# Nanobody edits against a RelE/ParE family toxin

The target is a type II toxin-antitoxin system RelE/ParE family toxin from Eubacteriales.

Target sequence: MTYKIKYLPLAVQDLNDIARYLSGFYPKTARRVLKEMREKITKLGDTPRMCEVYALDPTYRKLVADQYLVFYHVNENIKVVEIHRVLRGSWNLPQYLE

Starting nanobody, numbered sequentially like the target: EVQLVESGGGLVQAGGSLRLFCAASGFTVGDYHIAWLRQAPGKRREWVALIESTGYINYADSVKDRFTISRDNAKNTVSLQMNSLKPEDTAIYFCARFESLFRALWGQGTQVTVSS

The two are predicted to dock like this:
Amino acid sequence: MTYKIKYLPLAVQDLNDIARYLSGFYPKTARRVLKEMREKITKLGDTPRMCEVYALDPTYRKLVADQYLVFYHVNENIKVVEIHRVLRGSWNLPQYLE
Amino acid sequence: EVQLVESGGGLVQAGGSLRLFCAASGFTVGDYHIAWLRQAPGKRREWVALIESTGYINYADSVKDRFTISRDNAKNTVSLQMNSLKPEDTAIYFCARFESLFRALWGQGTQVTVSS
């Protein structure tokens, strides 16, 4: 059974921001990184629970894509992988929340 | 006021058992994802067990088959039954209510010490 991928509004916004930033400075890298990220996200439909559980909030799992972290939740009731955020791994995420 | 209060910690010999309780006030536990996390001295806080609002349950590999998370909606509590305890289970145990990514309500924690 293949789970459907649903990008939530903040994840769409995150991806648009990344595309604008990278295209302004690194257009070839932007194309490669975004393509590879979409491919990895799509594969979650077949193996939704393959990625590491986020240690500080186990409702989420983390997919590593280049320098970015894709935070997602597996909604088993409707068989959907919900993509919640796409953030740079260089951000100090716990401090950012405080 | 919205809060979580942990209880049930203590000193226990290796191989023993303890049951932790997380009492919620100001909200209904069944409406949220609730987890137990733990923090050993000098280490980062790490998840132990999760119960989602839907009833989905997951455990960290290190505690699987030894720990059981459960929810009592009538008492508005989440509990953690810990069996076959090991010295490496020694930590402060916290319960947490997760609202969204990077946003959670934490309890004060309860100490669990497992002697060899």
């Amino acid at each position: 059974m293949t789970y459907k991928i649903k990008y939530l509004p903040l994840a769409v916004q995150d991806l648009n921001d990344i595309a604008r930033y990278l295209s302004g400075f690194y257009p070839k890298t932007a194309r490669r990184v975004l393509k590879e990220m979409r491919e990895k996200i799509t594969k979650l439909g077949d193996t939704p629970r393959m990625c590491e559980v986020y240690a500080l909030d186990p409702t989420y799992r983390k997919l590593v894509a280049d320098q970015y972290l894709v935070f997602y939740h597996v909604n088993e009731n409707i068989k959907v992988v919900e993509i919640h955020r796409v953030l740079r791994g260089s951000w100090n995420l716990p401090q950012y929340l405080e | 006021e919205v809060q979580l209060v942990e209880s049930g910690g203590g000193l226990v010999q290796a191989g023993g058992s303890l049951r932790l309780f997380c009492a919620a006030s100001g909200f209904t536990v069944g409406d949220y994802h609730i987890a137990w996390l733990r923090q050993a001295p000098g280490k980062r806080r790490e998840w132990v067990a999760l119960i989602e609002s839907t009833g989905y349950i997951n455990y960290a590999d290190s505690v699987k088959d030894r720990f059981t998370i459960s929810r009592d909606n009538a008492k508005n509590t989440v509990s953690l039954q810990m069996n076959s305890l090991k010295p490496e289970d020694t930590a402060i145990y916290f319960c947490a209510r997760f609202e969204s990514l990077f946003r959670a309500l934490w309890g004060q924690g309860t100490q669990v010490t497992v002697s060899s």

All structures and binding outcomes here are computed predictions, not measurements.

## CDR3 and the target surface around Y60

Step 1. What does the CDR3 edit R103Y do to binding, relative to the starting design?

Result: Predicted binding becomes much weaker. The binder's R103 has no steady target contact, whereas tyrosine rests against the target's L97, so the contacts do not explain the decline. The starting design remains the template, the best design so far, on which each edit is made.

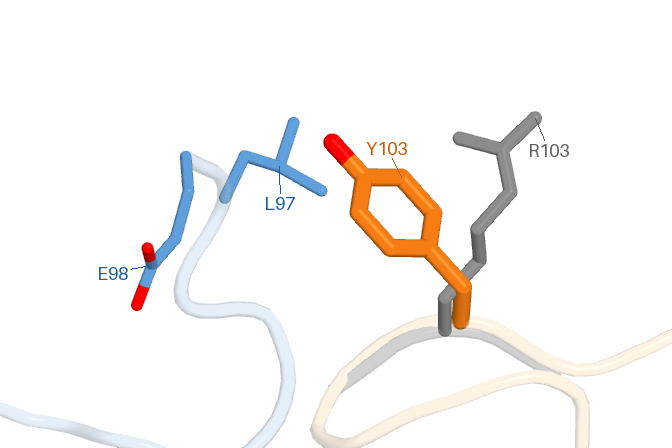
R103Y beside target L97 and E98, with the old side chain gray, the new one orange and target residues blue. In every panel, a dashed line is a polar contact in that particular model; the text follows the consensus of the predictions, so the two can differ.

Step 2. Would S100F and F102R together, both in CDR3, leave the binder binding any differently?

Result: Yes, it is predicted to bind more strongly, and both edits enter the template. Serine only grazes target D57 and Y60, while F100 lies against T59, Y60, H73 and H84, plausibly burying more surface. Position 102 gives up target Y54, F71, L87 and L93, its arginine just brushing Y96.

The binder's L101 loses target Y54 and a backbone hydrogen bond to Y60 but gains L10 and Y96. Binder R103 gains a hydrogen bond to target Q95, and binder E52 loses one to H73. This step alone cannot divide the credit between the edits.

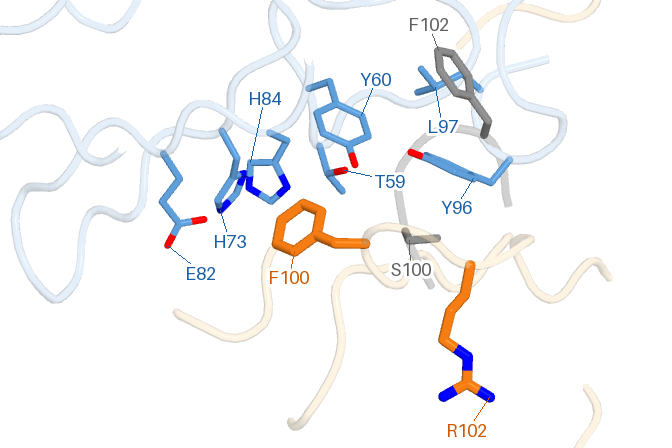
S100F and F102R with target T59, Y60, H73, H84 and Y96.

Step 3. Does F100Q bring about stronger binding than the template's?

Result: No, modelled binding weakens sharply. Glutamine keeps only target H84 from the ring's partners, suggesting that a flexible polar chain covers this patch poorly. The binder also loses the contacts of A35 with target P58, L101 with Y96, and R103 with Q95.

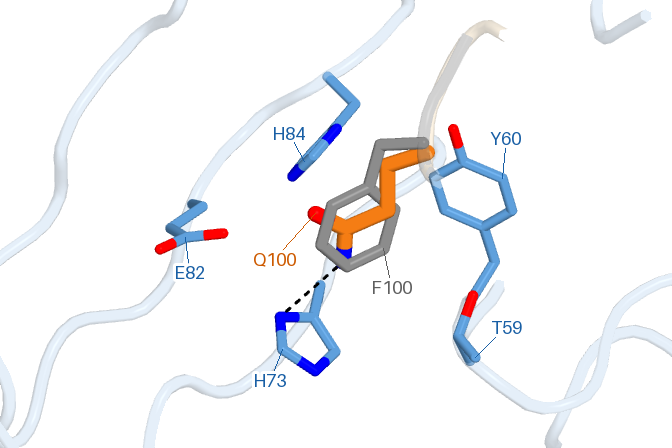
F100Q with target T59, Y60, H73 and H84.

Step 4. Does the binder bind better with L101I in CDR3?

Result: No, the prediction is worse. Leucine sits against target L10 and Y96, but isoleucine only skims L10 and E98, and binder R103 loses its hydrogen bond to Q95. Both side chains are hydrophobic, so branching nearer the backbone probably spoils the fit.

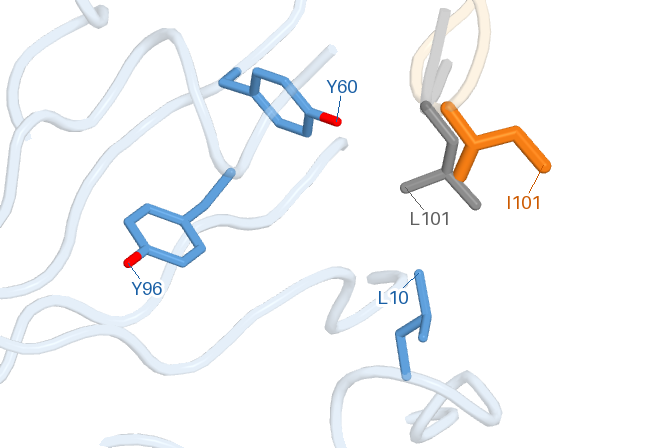
L101I with target L10, Y60 and Y96.

## CDR1 and the target's P58 loop

Step 5. Compared with the template, does the H33Y version of CDR1 have improved binding?

Result: No, computed binding declines. Histidine touches target T59, while tyrosine also reaches P58, and the binder shifts. Its E52 gains salt bridges to target R49 and R61, and its T54 meets E76. However, binder A35 and W47 leave P58, and W47 loses its backbone hydrogen bond to target A55. The larger ring seems to unseat the binder from this loop.

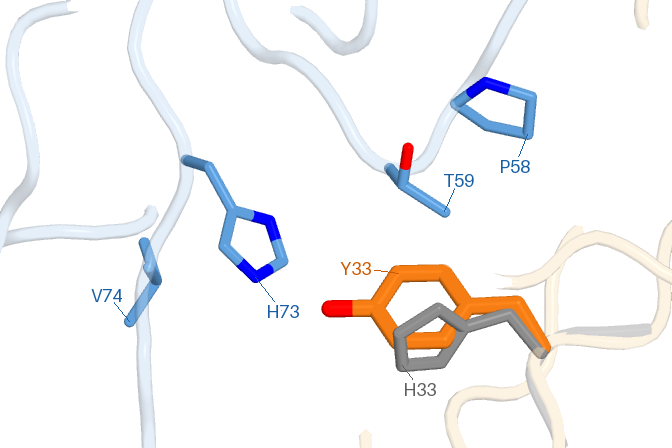
H33Y with target P58, T59, H73 and V74, the old binder laid onto the new pose.

## CDR3 and the target's strands and loops

Step 6. Could F100S cost the binder some of its grip?

Result: Yes, the predicted grip loosens greatly. With serine replacing the ring that covers target T59, Y60, H73 and H84, no reliable pose emerges. This variant is the starting design plus F102R, so the arginine does not deliver the earlier gain without F100.

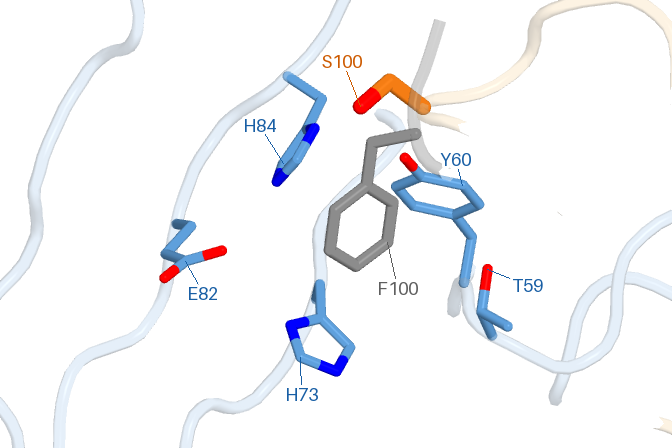
F100S with target T59, Y60, H73 and H84.

Step 7. What consequence does L101F have for binding?

Result: Predicted binding becomes stronger, and F101 joins the template. Phenylalanine keeps leucine's contacts with target L10 and Y96 and adds L8, H84 and R85, although binder F100 lets go of T59. A broad, flat ring appears to fill this site more fully than leucine or isoleucine.

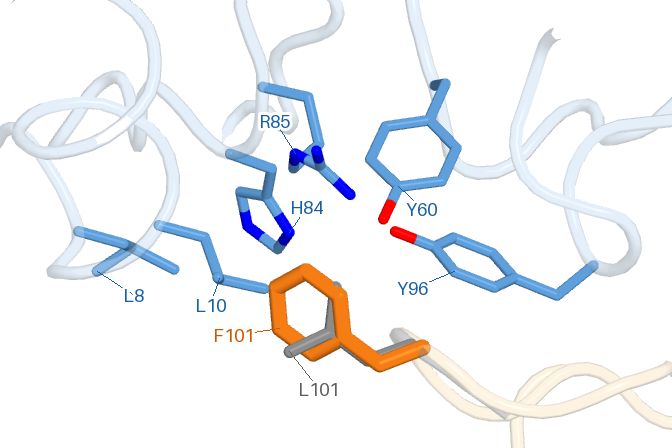
L101F with target L8, L10, H84, R85 and Y96.

Step 8. Would F98H, in CDR3, make any difference to binding?

Result: Yes, binding is expected to be far weaker. F98 lies along target D57, P58 and T59, and with histidine the binder cannot be placed confidently. A smaller, more polar ring may be a poor partner for the proline.

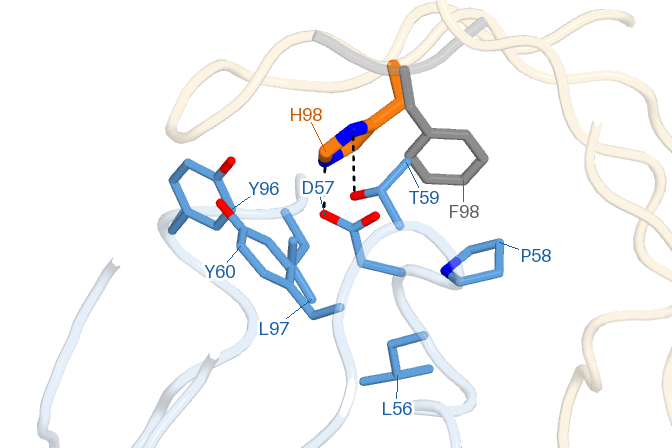
F98H with target D57, P58, T59 and Y60.

## CDR1 and CDR2 near the target's P58 and R49

Step 9. Does L50I, in CDR2, bring about stronger binding?

Result: No, predicted binding about matches the template's, so L50 stays. Both side chains touch target P58 and T59, and binder F100 regains T59 in the variant. This site apparently accepts either branching pattern.

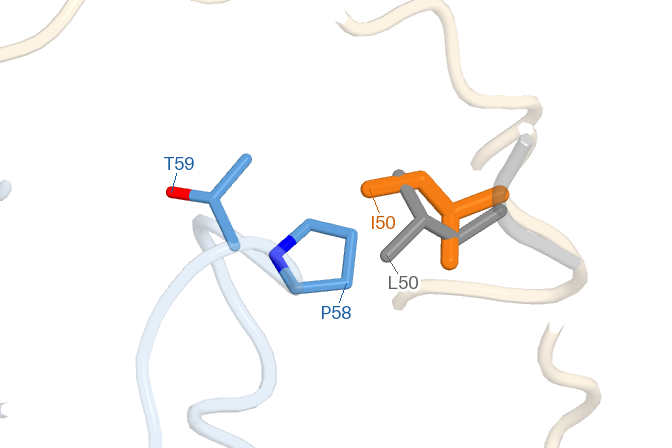
L50I with target P58 and T59.

Step 10. Does the binder bind better with A35R in CDR1 and Y56Q in CDR2?

Result: No, it is modelled as far worse, with no dependable pose. In the template, A35 sits against target P58, while Y56 both contacts and hydrogen-bonds to target R49. A long, charged arginine could crowd the proline, but this step does not separate the edits.

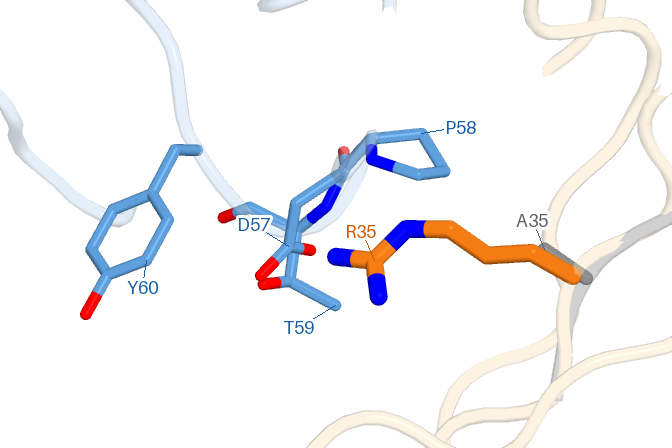
A35R with target D57, P58, T59 and Y60, the variant laid onto the earlier design's pose.

Step 11. Against the template, does the Y56V version show improved binding?

Result: No, computed binding is on a par, and Y56 stays. Valine gives up tyrosine's hydrogen bond and packing with target R49 and touches E76 instead. The R49 contact thus seems dispensable, which points toward A35R in step 10, though glutamine itself is untested alone.

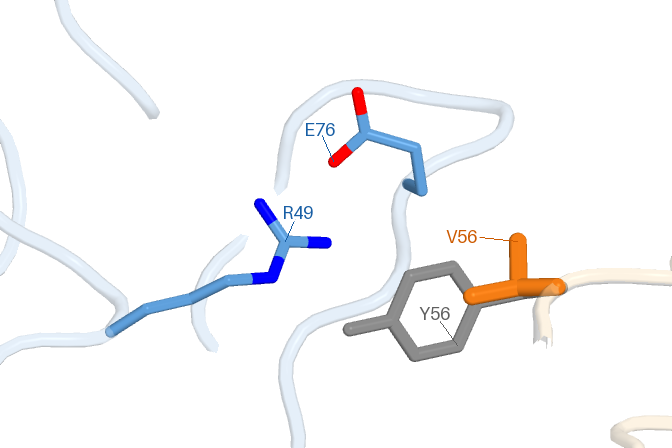
Y56V with target R49 and E76.

## CDR2 and CDR3 from the target's H73 to Y96

Step 12. Could E52Y in CDR2, together with R103H in CDR3, cost the binder some grip?

Result: Yes, the expected grip is far looser and the pose becomes uncertain. The template's E52 only brushes target H73 and V74, while R103 hydrogen-bonds to Q95 and lies against Q95 and Y96. Histidine may lack the reach, or tyrosine may be too bulky; either edit could be responsible.

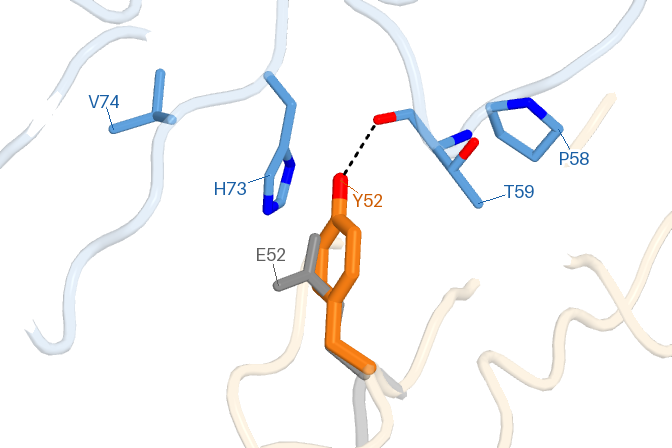
E52Y with target P58, T59, H73 and V74.

Step 13. What do F100G and F101L together do to binding?

Result: Predicted binding becomes much weaker, and no clear pose forms. The edits remove the ring on target Y60, H73 and H84 and the ring on L8, L10, H84, R85 and Y96. Since the step 2 design holds a pose with L101, glycine is the likelier cause of its loss.

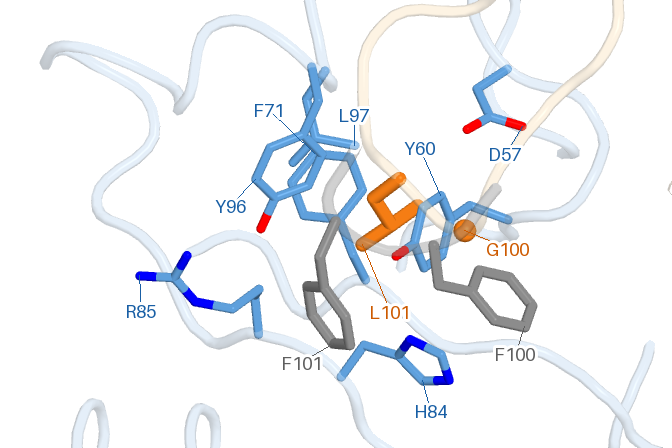
F100G and F101L with target Y60, H84, R85 and Y96, the variant laid onto the earlier design's pose.

Step 14. Would F101L with R102F leave the binder binding any differently?

Result: Yes, far more weakly in the prediction. Leucine retains target L10 and R85 and forms a backbone hydrogen bond to Y60, but loses L8, H84 and Y96. F102 trades arginine's light touch on Y96 for target Y54, Y60, F71 and L97, and binder R103 stops packing against Q95. CDR3 seems to slip back toward its starting arrangement, where the extra hydrophobic contacts do not compensate.

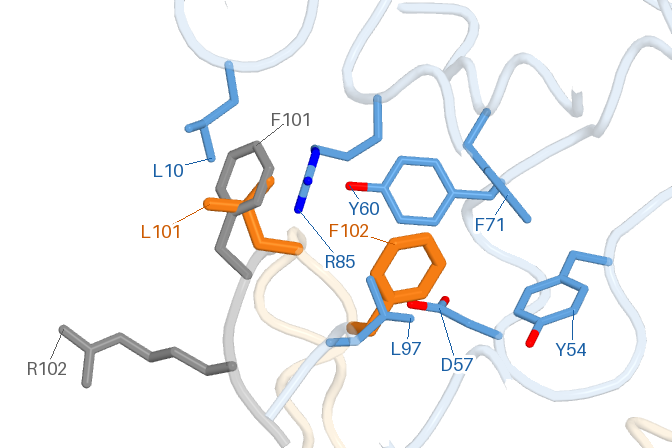
F101L and R102F with target L10, Y54, Y60, F71, R85 and L97.

Step 15. Do F98Q and F100H together bring about stronger binding?

Result: No, modelled binding falls steeply, leaving no trustworthy pose. Polar side chains replace the rings on target D57, P58 and T59 and on Y60, H73 and H84. The blame cannot be divided, but the outcome agrees with earlier polar replacements at both positions.

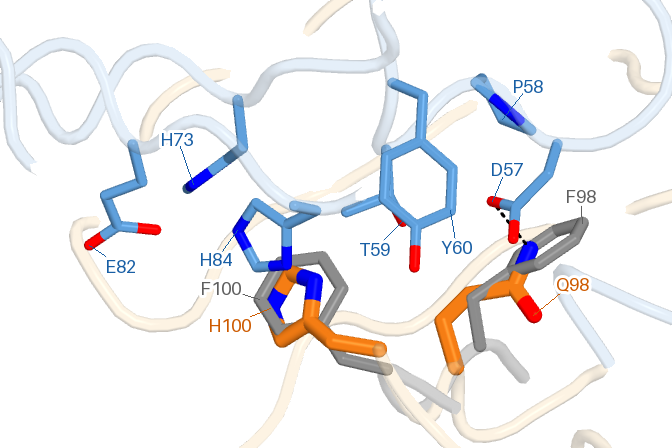
F98Q and F100H with target D57, P58, T59, Y60, H73 and H84.

## CDR2 along the target's P58, H73 and N77

Step 16. Does the binder bind better with L50S?

Result: No, the prediction is much worse, and the binder finds no settled position. Leucine covers target P58 and T59. Since isoleucine serves about equally well, serine probably offers too little nonpolar bulk.

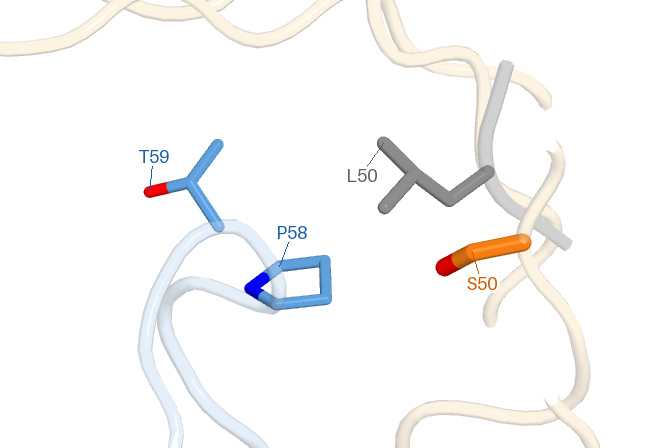
L50S with target P58 and T59.

Step 17. Compared with the template, does the E52I version have improved binding?

Result: No, computed binding declines greatly, and the pose is unresolved. Glutamate makes only glancing contact with target H73 and V74, so the contacts do not explain this. Its charge or polarity may matter, which would also fit step 12.

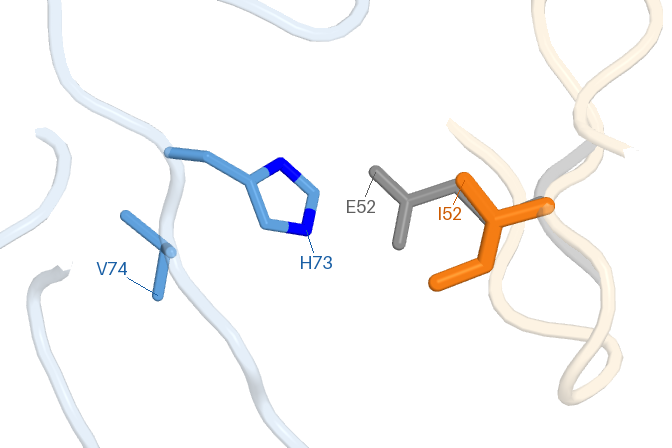
E52I with target H73 and V74, the variant laid onto the earlier design's pose.

Step 18. Could T54S cost the binder some of its grip?

Result: No, the predicted grip stays about as before, and T54 is kept. Threonine rests on target N77, whereas serine just grazes it, so the methyl group apparently contributes little.

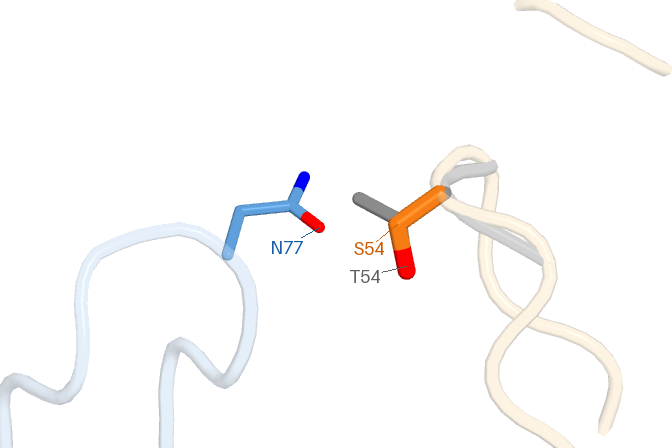
T54S with target N77.

## What this target wants from a binder

The best design is the step 7 template, carrying S100F, L101F and F102R. It has a confidently modelled interface and is predicted to bind far better than the starting nanobody.

Final sequence: EVQLVESGGGLVQAGGSLRLFCAASGFTVGDYHIAWLRQAPGKRREWVALIESTGYINYADSVKDRFTISRDNAKNTVSLQMNSLKPEDTAIYFCARFEFFRRALWGQGTQVTVSS

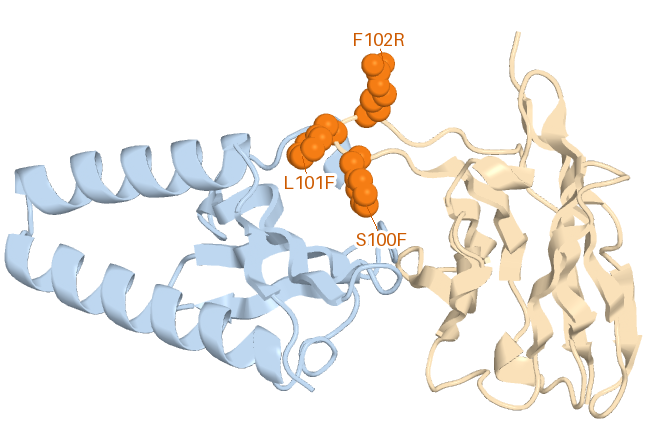
The whole final complex, with the target pale blue, the binder pale orange and side chains that differ from the start as orange spheres.

The predictions favor three phenylalanines in the binder's CDR3: F98 on target D57, P58 and T59; F100 on Y60, H73 and H84; and F101 on L8, L10, H84, R85 and Y96. Alongside these, they favor R102, despite its scant contact, and R103, which reaches target Q95 and Y96.

Around the target's P58 loop, they favor keeping the binder's H33 and small A35, with leucine or isoleucine at 50. Framework L37 and W47 also contact this loop but are never edited. Binder E52 is best retained, while position 54 tolerates serine and position 56 valine.

The predictions argue against small or polar replacements at binder positions 50, 98 and 100, aliphatic side chains at 101, tyrosine at 33 or 103, isoleucine at 52 and, less certainly, arginine at 35.